# Fitting a minibinder to RimM, side chain by side chain

How do you bind a surface that mixes greasy side chains, acidic groups and exposed backbone? Covering nonpolar groups is generally favorable, but a polar group that loses its water needs a new partner. This is the problem facing a 63-residue minibinder on ribosome maturation factor RimM from a Bacillota bacterium.

Target sequence: MFVTVGIISGTFGVRGELRVAPTSDHPDRLRTLPNLQVFVYKDGIRDPYRVLQAREQRSFWYLRLEGINTREQAQALIGGELQISKQNVLPLPAGEYYIFQIIGLQVETEAGVVLGEIVDVLQPGANDVYVVRNSQGHELLIPAIKQVVLNIDLAAKRMLIRPLPGLLDIEDESHAN

Starting binder: NSLIDQLSPEGRFLLRPYQTVQLVREALRLAREGDGEDARIASRILAIFRGEDNPRRGIARVQ

Backbone model:
């Protein structure tokens, strides 16, 4: 349960500073890294490190990690993915979510009908669209608007929705006409 | 009555969400069922919708 926030692309200096190409989309990620436990994932192995210092220069991050004190130690980490635990992602304002928090939610209607699991989030512009796949492999498209999405319970991995006429294709509705 | 005349103010608000759902539905259909060029174009559209060309991707909103 880890999120990659950068790729270790090189070293700087002789005291073990790492150059990291960021992959994070959160504007304040760099400022949260000092004193945080991070992980370097390389060659199938994930090792924990505490960040001592973090700075940015020319679109790269430069990190000092506890225990990485020489250029040679830092060079051994080149090519590794810099990761954080999902529990350490930055909080978002109400109504905003990381896409990884939305993927995997079970979608249910107010009437208790289970529609499936969110497998994709698409962002065409005006509103997001969730792709929900049921146990039979059928997909439904749900607009991410407050009139439809009533509740998101991340701890329970559940999304409660209100189906609206003409927006959802639910198979047992065909004889209602 | 037309569909628009039957809609509440909330219903007229929903016309944009319906249009986005139909756009996504058609892009998915073409990517899966379309012939060569149509499938390629639809796949590029879907990559854009996933934010694959946007370094700020990864945040979803309920609007």

All structures and binding effects here come from computation, not experiment. Each step mutates the parent sequence, meaning the best design so far. At the start, the binder meets RimM with its second and third helices and a C-terminal tail containing a short strand.

## Step 1: L14F, Y18F and Q63V

On binder helix 2, Leu14 touches the target's Gln147 and Leu164, and Tyr18 touches its Leu167. The binder's last residue, Gln63, shares a backbone hydrogen bond with target Ala144.

Once these mutations are made, the predicted interaction is about the same, and the parent stays. Neither phenylalanine finds a lasting partner, while Val63 keeps the backbone bond and meets target Asn127. The lost helix contacts may matter little.

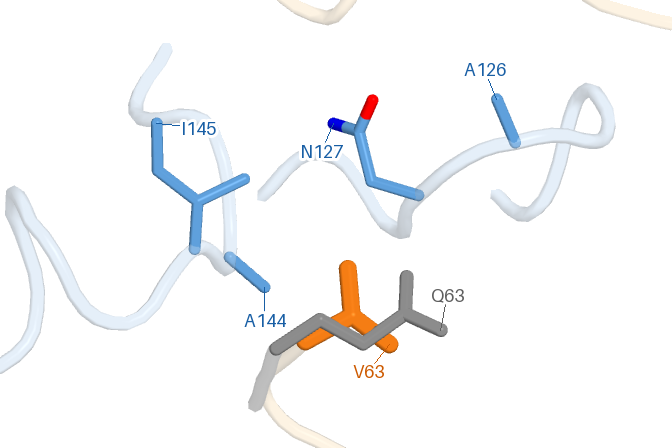
Q63V near target Asn127 and Ala144, with the old side chain in gray, the new one in orange and target residues in blue. Only one of the repeated predictions is pictured each time, with dashes for its possible hydrogen bonds; a bond that most other predictions lack is treated as absent in the text.

## Step 2: V62I

In the binder's tail, Val62 sits against target Ile145, Lys146 and Val149, its backbone bonded to target Gly95.

My read on the prediction: probably no real difference, so the parent is unchanged. Isoleucine's extra carbon extends the contact to target Tyr130, Ala144 and Ile152, but touching more residues brings no clear benefit here.

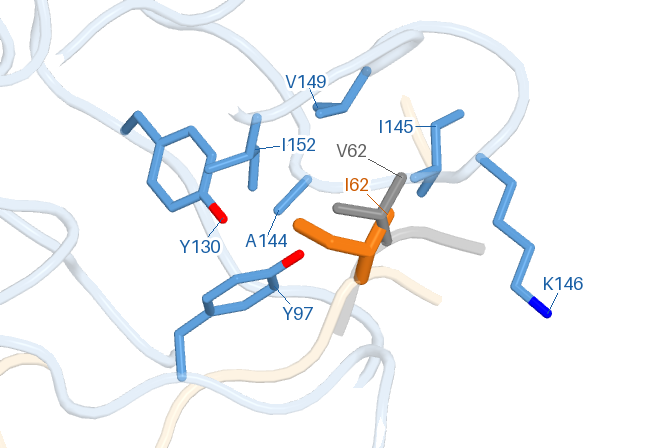
V62I among target Tyr130, Ile145, Val149 and Ile152.

## Step 3: L14A, R32A and R50Y

Binder Leu14 lies against target Gln147 and Leu164. Arg32 on binder helix 2 and Arg50 on helix 3 form salt bridges with target Glu139 and Asp120, respectively.

This mutant is classed as strongly affinity-reducing in the prediction and is dropped. It cannot be placed reliably on RimM. Losing the salt bridges is a plausible cause, though no single mutation can be blamed.

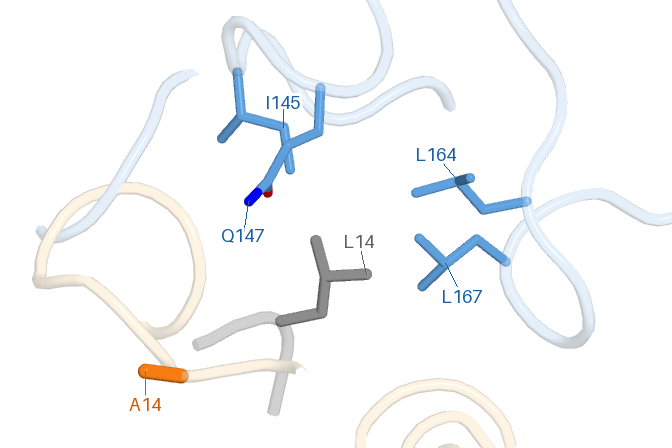
L14A, with the variant laid onto the parent's pose, near target Gln147 and Leu164.

## Step 4: P17N, R50Y and V62W

Pro17 on binder helix 2 rests on target Pro143 and Ile145. Binder Arg50 pairs with target Asp120, and binder Val62 nestles against target Ile145, Lys146 and Val149.

The variant's predicted grip is far looser, and the parent stands. No trustworthy bound arrangement emerges. A polar amide on a greasy patch, a missing charge or an oversized indole could each contribute.

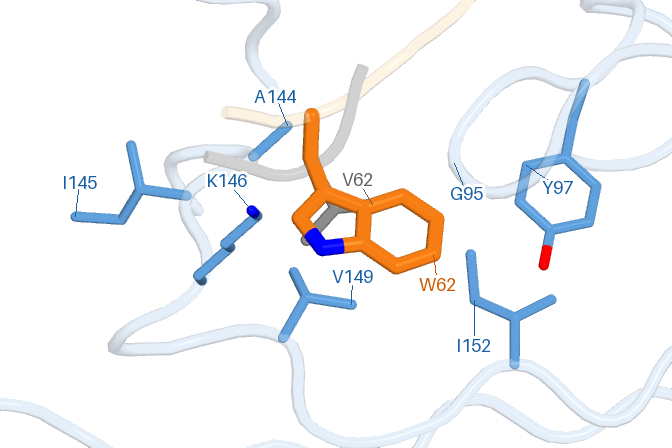
V62W beside target Tyr97, Ile145, Val149 and Ile152.

## Step 5: L28Y, I59L and A60E

Leu28 on binder helix 2 touches target Leu141. In the binder's strand, Ile59 contacts target Leu92 and Gln123, and Ala60 pairs its backbone with target Tyr97.

Modelled on RimM, this variant seems a weaker binder and is set aside. Tyr28 shifts to target Leu122, and Leu59 loses the hydrogen bond to target Gln123. Glu60 bonds to target Tyr130 but sits near target Asp128, so charge repulsion may be part of the cost.

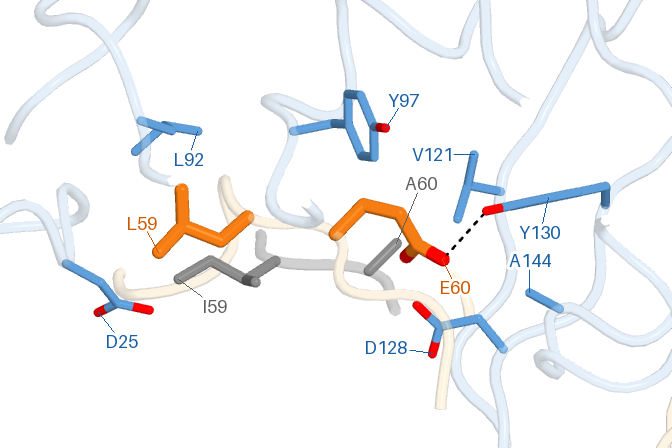
A60E and I59L with target Leu92, Tyr97, Asp128 and Tyr130.

## Step 6: L14D, P55I and Q63Y

Binder Leu14 contacts target Gln147 and Leu164, binder loop residue Pro55 grazes target Ser24, and binder Gln63 bonds to the backbone of target Ala144.

The computed outcome for binding is essentially no change, so the parent remains. Asp14 has no stable contact, Ile55 reaches target Thr23, and Tyr63 meets target Asn127 while keeping the backbone bond. Binder positions 14 and 63 again look permissive.

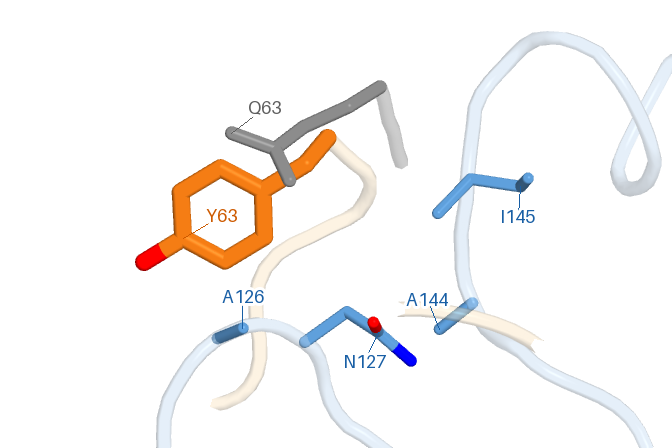
Q63Y beside target Ala126, Asn127 and Ala144.

## Step 7: V21A, F49L and Q63R

Val21 on binder helix 2 covers target Leu141 and Pro143, while Phe49 on helix 3 lies along target Leu122, Gln123 and Pro124. Binder Gln63 holds the backbone of target Ala144.

Once these mutations are made, the predicted interaction is severely undermined, and they are discarded. The complex is too uncertain to read. Shrinking two central hydrophobic side chains may hollow out the interface, although Arg63 could also contribute.

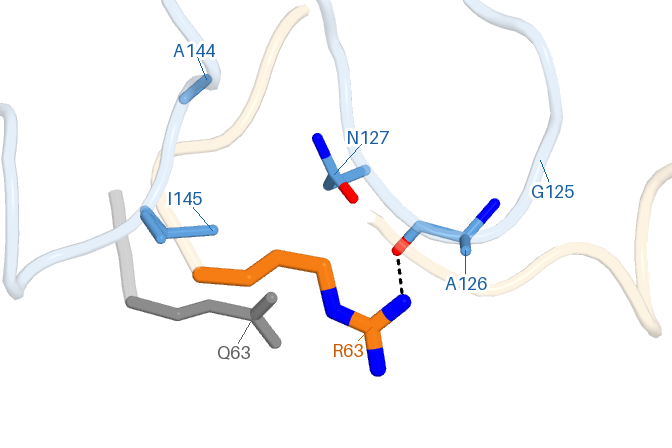
Q63R near target Gly125, Asn127 and Ala144.

## Step 8: R61Y

Arg61 in the binder's strand makes a salt bridge with target Glu96, and its backbone bonds to target Asp128.

I read this prediction as a probable gain in affinity, and R61Y enters the parent sequence. Tyrosine gives up the salt bridge but keeps both neighbors. Elsewhere, binder Arg12 gains hydrogen bonds to target Pro124 and Ala126, so the benefit may come from a small shift in seating.

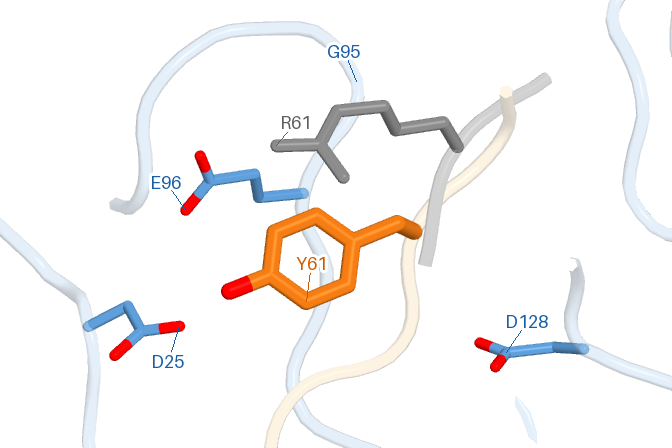
R61Y with target Glu96 and Asp128.

## Step 9: R56P

Arg56, in the loop before the binder's strand, has no consistent partner on RimM.

The prediction classes this mutant as affinity-reducing, and it is not kept. Binder Pro55 and Pro56 both now touch target Thr23, which does not explain the loss. Proline may restrict the loop unfavorably.

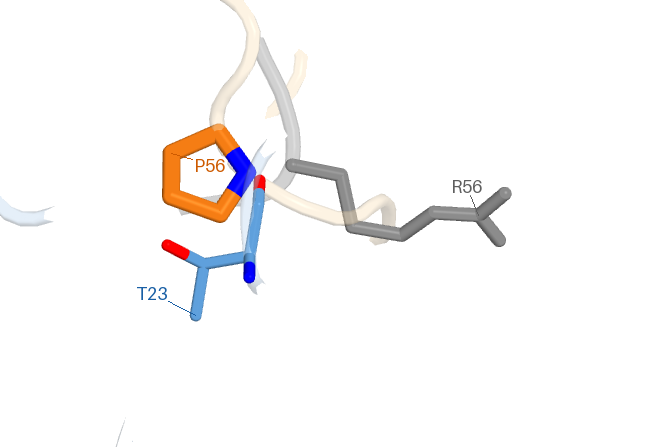
R56P next to target Thr23.

## Step 10: P17V

In the current parent, binder Pro17 touches target Ile145.

The variant's predicted grip is tighter than before, making it the new parent. Val17 keeps that contact and adds target Asn127, Pro143 and Leu167, although binder Arg12 loses its recent hydrogen bonds. Valine probably fits this largely nonpolar patch better, and it restores a backbone NH to the helix.

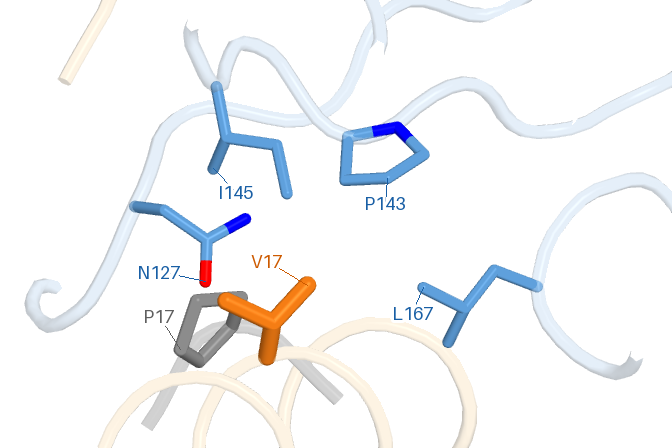
P17V against target Asn127, Pro143, Ile145 and Leu167.

## Step 11: P55N, Y61R and V62I

Binder Pro55 has no lasting contact, and binder Tyr61 leans on target Glu96. Binder Val62 touches target Tyr97, Ile145, Lys146 and Val149.

In the modelled complex this variant seems a stronger binder, and all three mutations carry forward. Asn55 brushes target Pro22 and Thr23, Arg61 regains its salt bridge, and Ile62 reaches target Tyr130, Ala144 and Ile152. Credit is hard to assign: V62I alone was neutral earlier, and Y61R reverses a favorable change. A mutation's value may depend on its company.

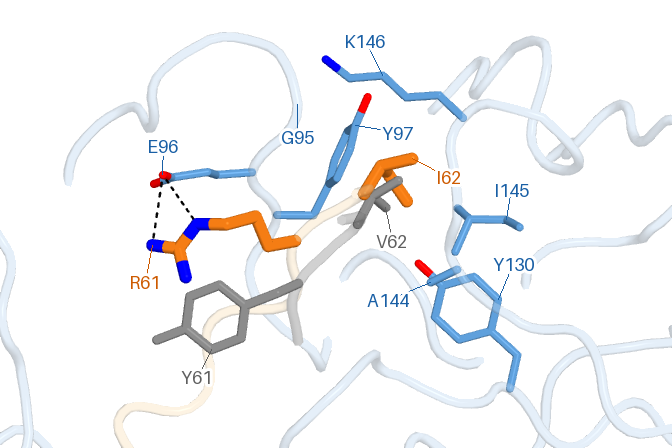
V62I and Y61R with target Glu96, Tyr130, Ile145 and Lys146.

## Step 12: R16E, R32K and F49L

On the binder, Arg16 skims target Asn127, Arg32 pairs with target Glu139, and Phe49 spans target Leu122 to Pro124.

The computed outcome is a decline in binding, so the parent stays. Glu16 touches target Ala126, Lys32 loses the salt bridge, and Leu49 keeps its backbone bond to target Gln123 but loses the packing there. Conserving charge or hydrophobicity may not be enough when shape changes, though these effects are not separated.

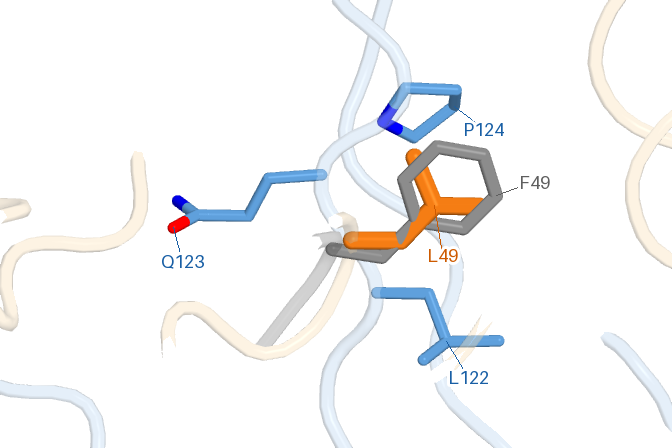
F49L over target Leu122, Gln123 and Pro124.

## Step 13: V24M

Val24 on binder helix 2 sits among target Pro124, Val129 and Leu141.

Once V24M is made, the predicted interaction is weakened, and valine stays. Methionine trades target Leu141 for target Leu122. A long, flexible chain seems to suit this spot less well than a compact, branched one.

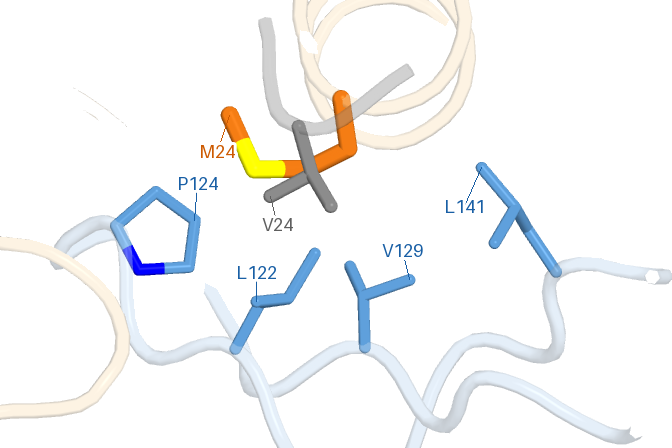
V24M among target Leu122, Pro124, Val129 and Leu141.

## Step 14: R50N

Binder Arg50 lies across target Leu122 and forms a salt bridge with target Asp120.

My read on the prediction is a probable loss in affinity, and the mutation is dropped. Asn50 only grazes target Asp120, Val121 and Leu122, apparently lacking both the reach and the charge to replace arginine.

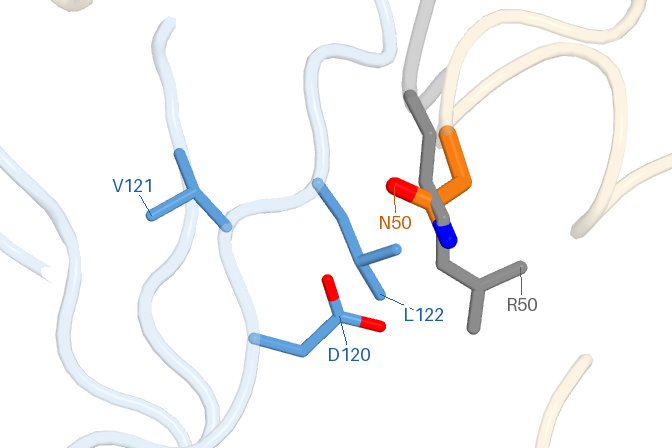
R50N near target Asp120, Val121 and Leu122.

## Step 15: R50E

The same binder arginine, with its contacts to target Asp120 and Leu122, now becomes glutamate.

This mutant is predicted to be affinity-reducing and is also dropped. Glu50 reaches both residues but puts a negative charge beside the aspartate. Together with step 14, this suggests that positive charge matters here.

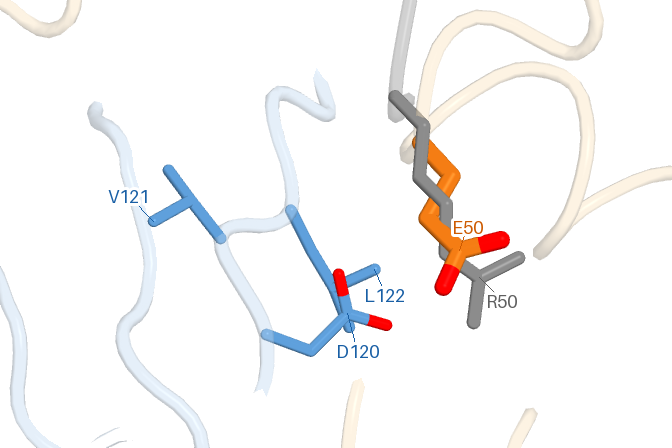
R50E near target Asp120, Val121 and Leu122.

## Step 16: V17L

Binder Val17 currently rests on target Pro143 and Ile145.

The variant's modelled grip is looser than before, so valine remains. Leu17 adds target Asn127 and Leu167, while binder Thr20 loses its contact with that asparagine. With valine favored over both proline and leucine, shape seems more important than bulk.

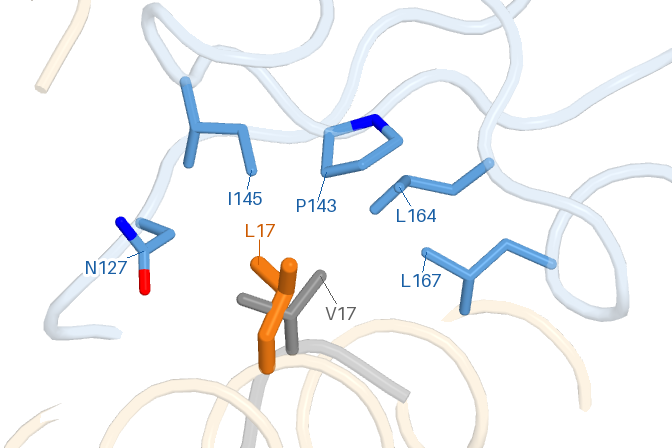
V17L against target Asn127, Pro143, Ile145 and Leu167.

## Step 17: L28W

Binder Leu28 makes a nonpolar contact with target Leu141.

Modelled with RimM, the variant appears to bind more weakly and is left behind. Trp28 touches target Leu122 and Val131 and hydrogen-bonds to target Glu139. Like the tyrosine in step 5, however, it leaves target Leu141, which may be the more valuable partner.

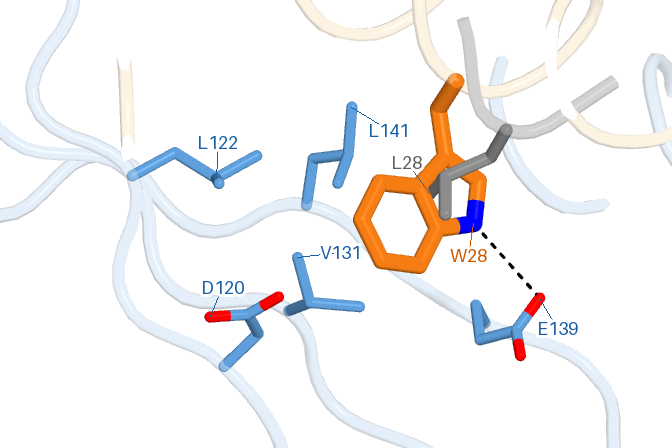
L28W with target Leu122, Val131, Glu139 and Leu141.

## Step 18: G58R

Gly58, just before the binder's strand, shares a backbone hydrogen bond with target Ile99.

The expected outcome for binding is little or no change, and the parent is retained. Arg58 loses that bond, but its backbone bonds to target Asp25 and it touches target Gln123, perhaps an even trade.

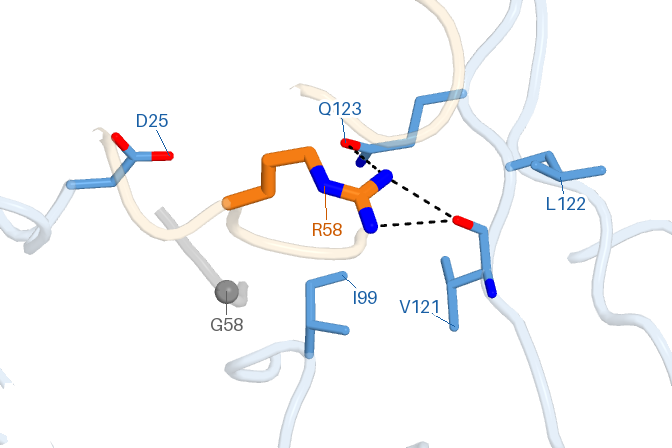
G58R near target Asp25, Ile99 and Gln123.

## Step 19: L14M

In this parent, binder Leu14 makes only glancing contact with target Ile145 and Leu167.

Once L14M is made, the predicted interaction is preserved, and the parent stays. Met14 settles against target Ile145 without clear benefit, consistent with a tolerant position at the interface's edge.

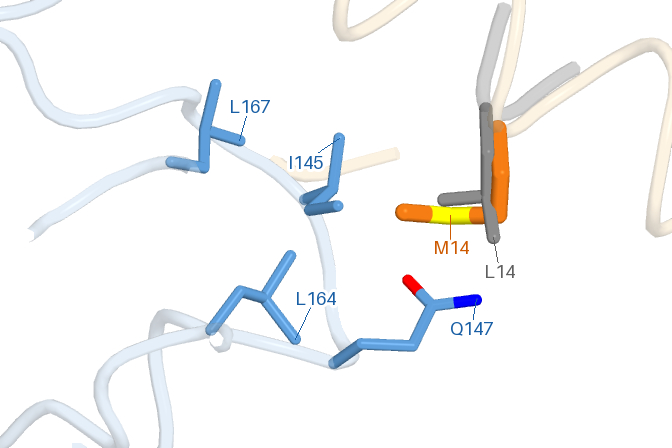
L14M near target Ile145, Gln147 and Leu167.

## The best design

The best design is the one from step 11, predicted to bind far better than the start. It carries P17V, P55N and V62I, with binder position 61 back at arginine.

Final binder: NSLIDQLSPEGRFLLRVYQTVQLVREALRLAREGDGEDARIASRILAIFRGEDNNRRGIARIQ

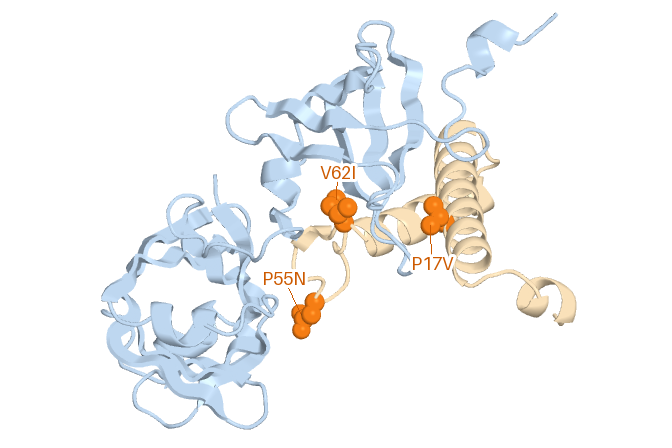
The whole final complex, with RimM in pale blue, the binder in pale orange and side chains that differ from the start as orange spheres.

## What RimM wants from a binder

The predictions favor a closely fitted hydrophobic center. On binder helix 2, that means valines at 17, 21 and 24 and leucine at 28, together covering target Pro124, Val129, Leu141, Pro143 and Ile145. On helix 3, Phe49 lies along target Leu122 to Pro124. The evidence for binder Val21 and Phe49 comes only from combined mutations.

Around this center, the predictions favor arginines facing acids, most clearly binder Arg50 opposite target Asp120 and less certainly binder Arg32 opposite target Glu139. The binder's tail supplies backbone hydrogen bonds to target Gly95, Tyr97, Ile99 and Ala144, with valine or isoleucine at binder position 62. Position 61 accepts tyrosine or arginine, and positions 14, 58 and 63 show room for variation.

The changes to avoid, by these predictions, are bulkier residues at binder positions 17, 24 and 28, loss of the positive charge at 50, and proline at 56. An acid at 60 and tryptophan at 62 are also suspect, though neither is tested alone. On this surface, the models favor matching shape and charge over simply adding contacts.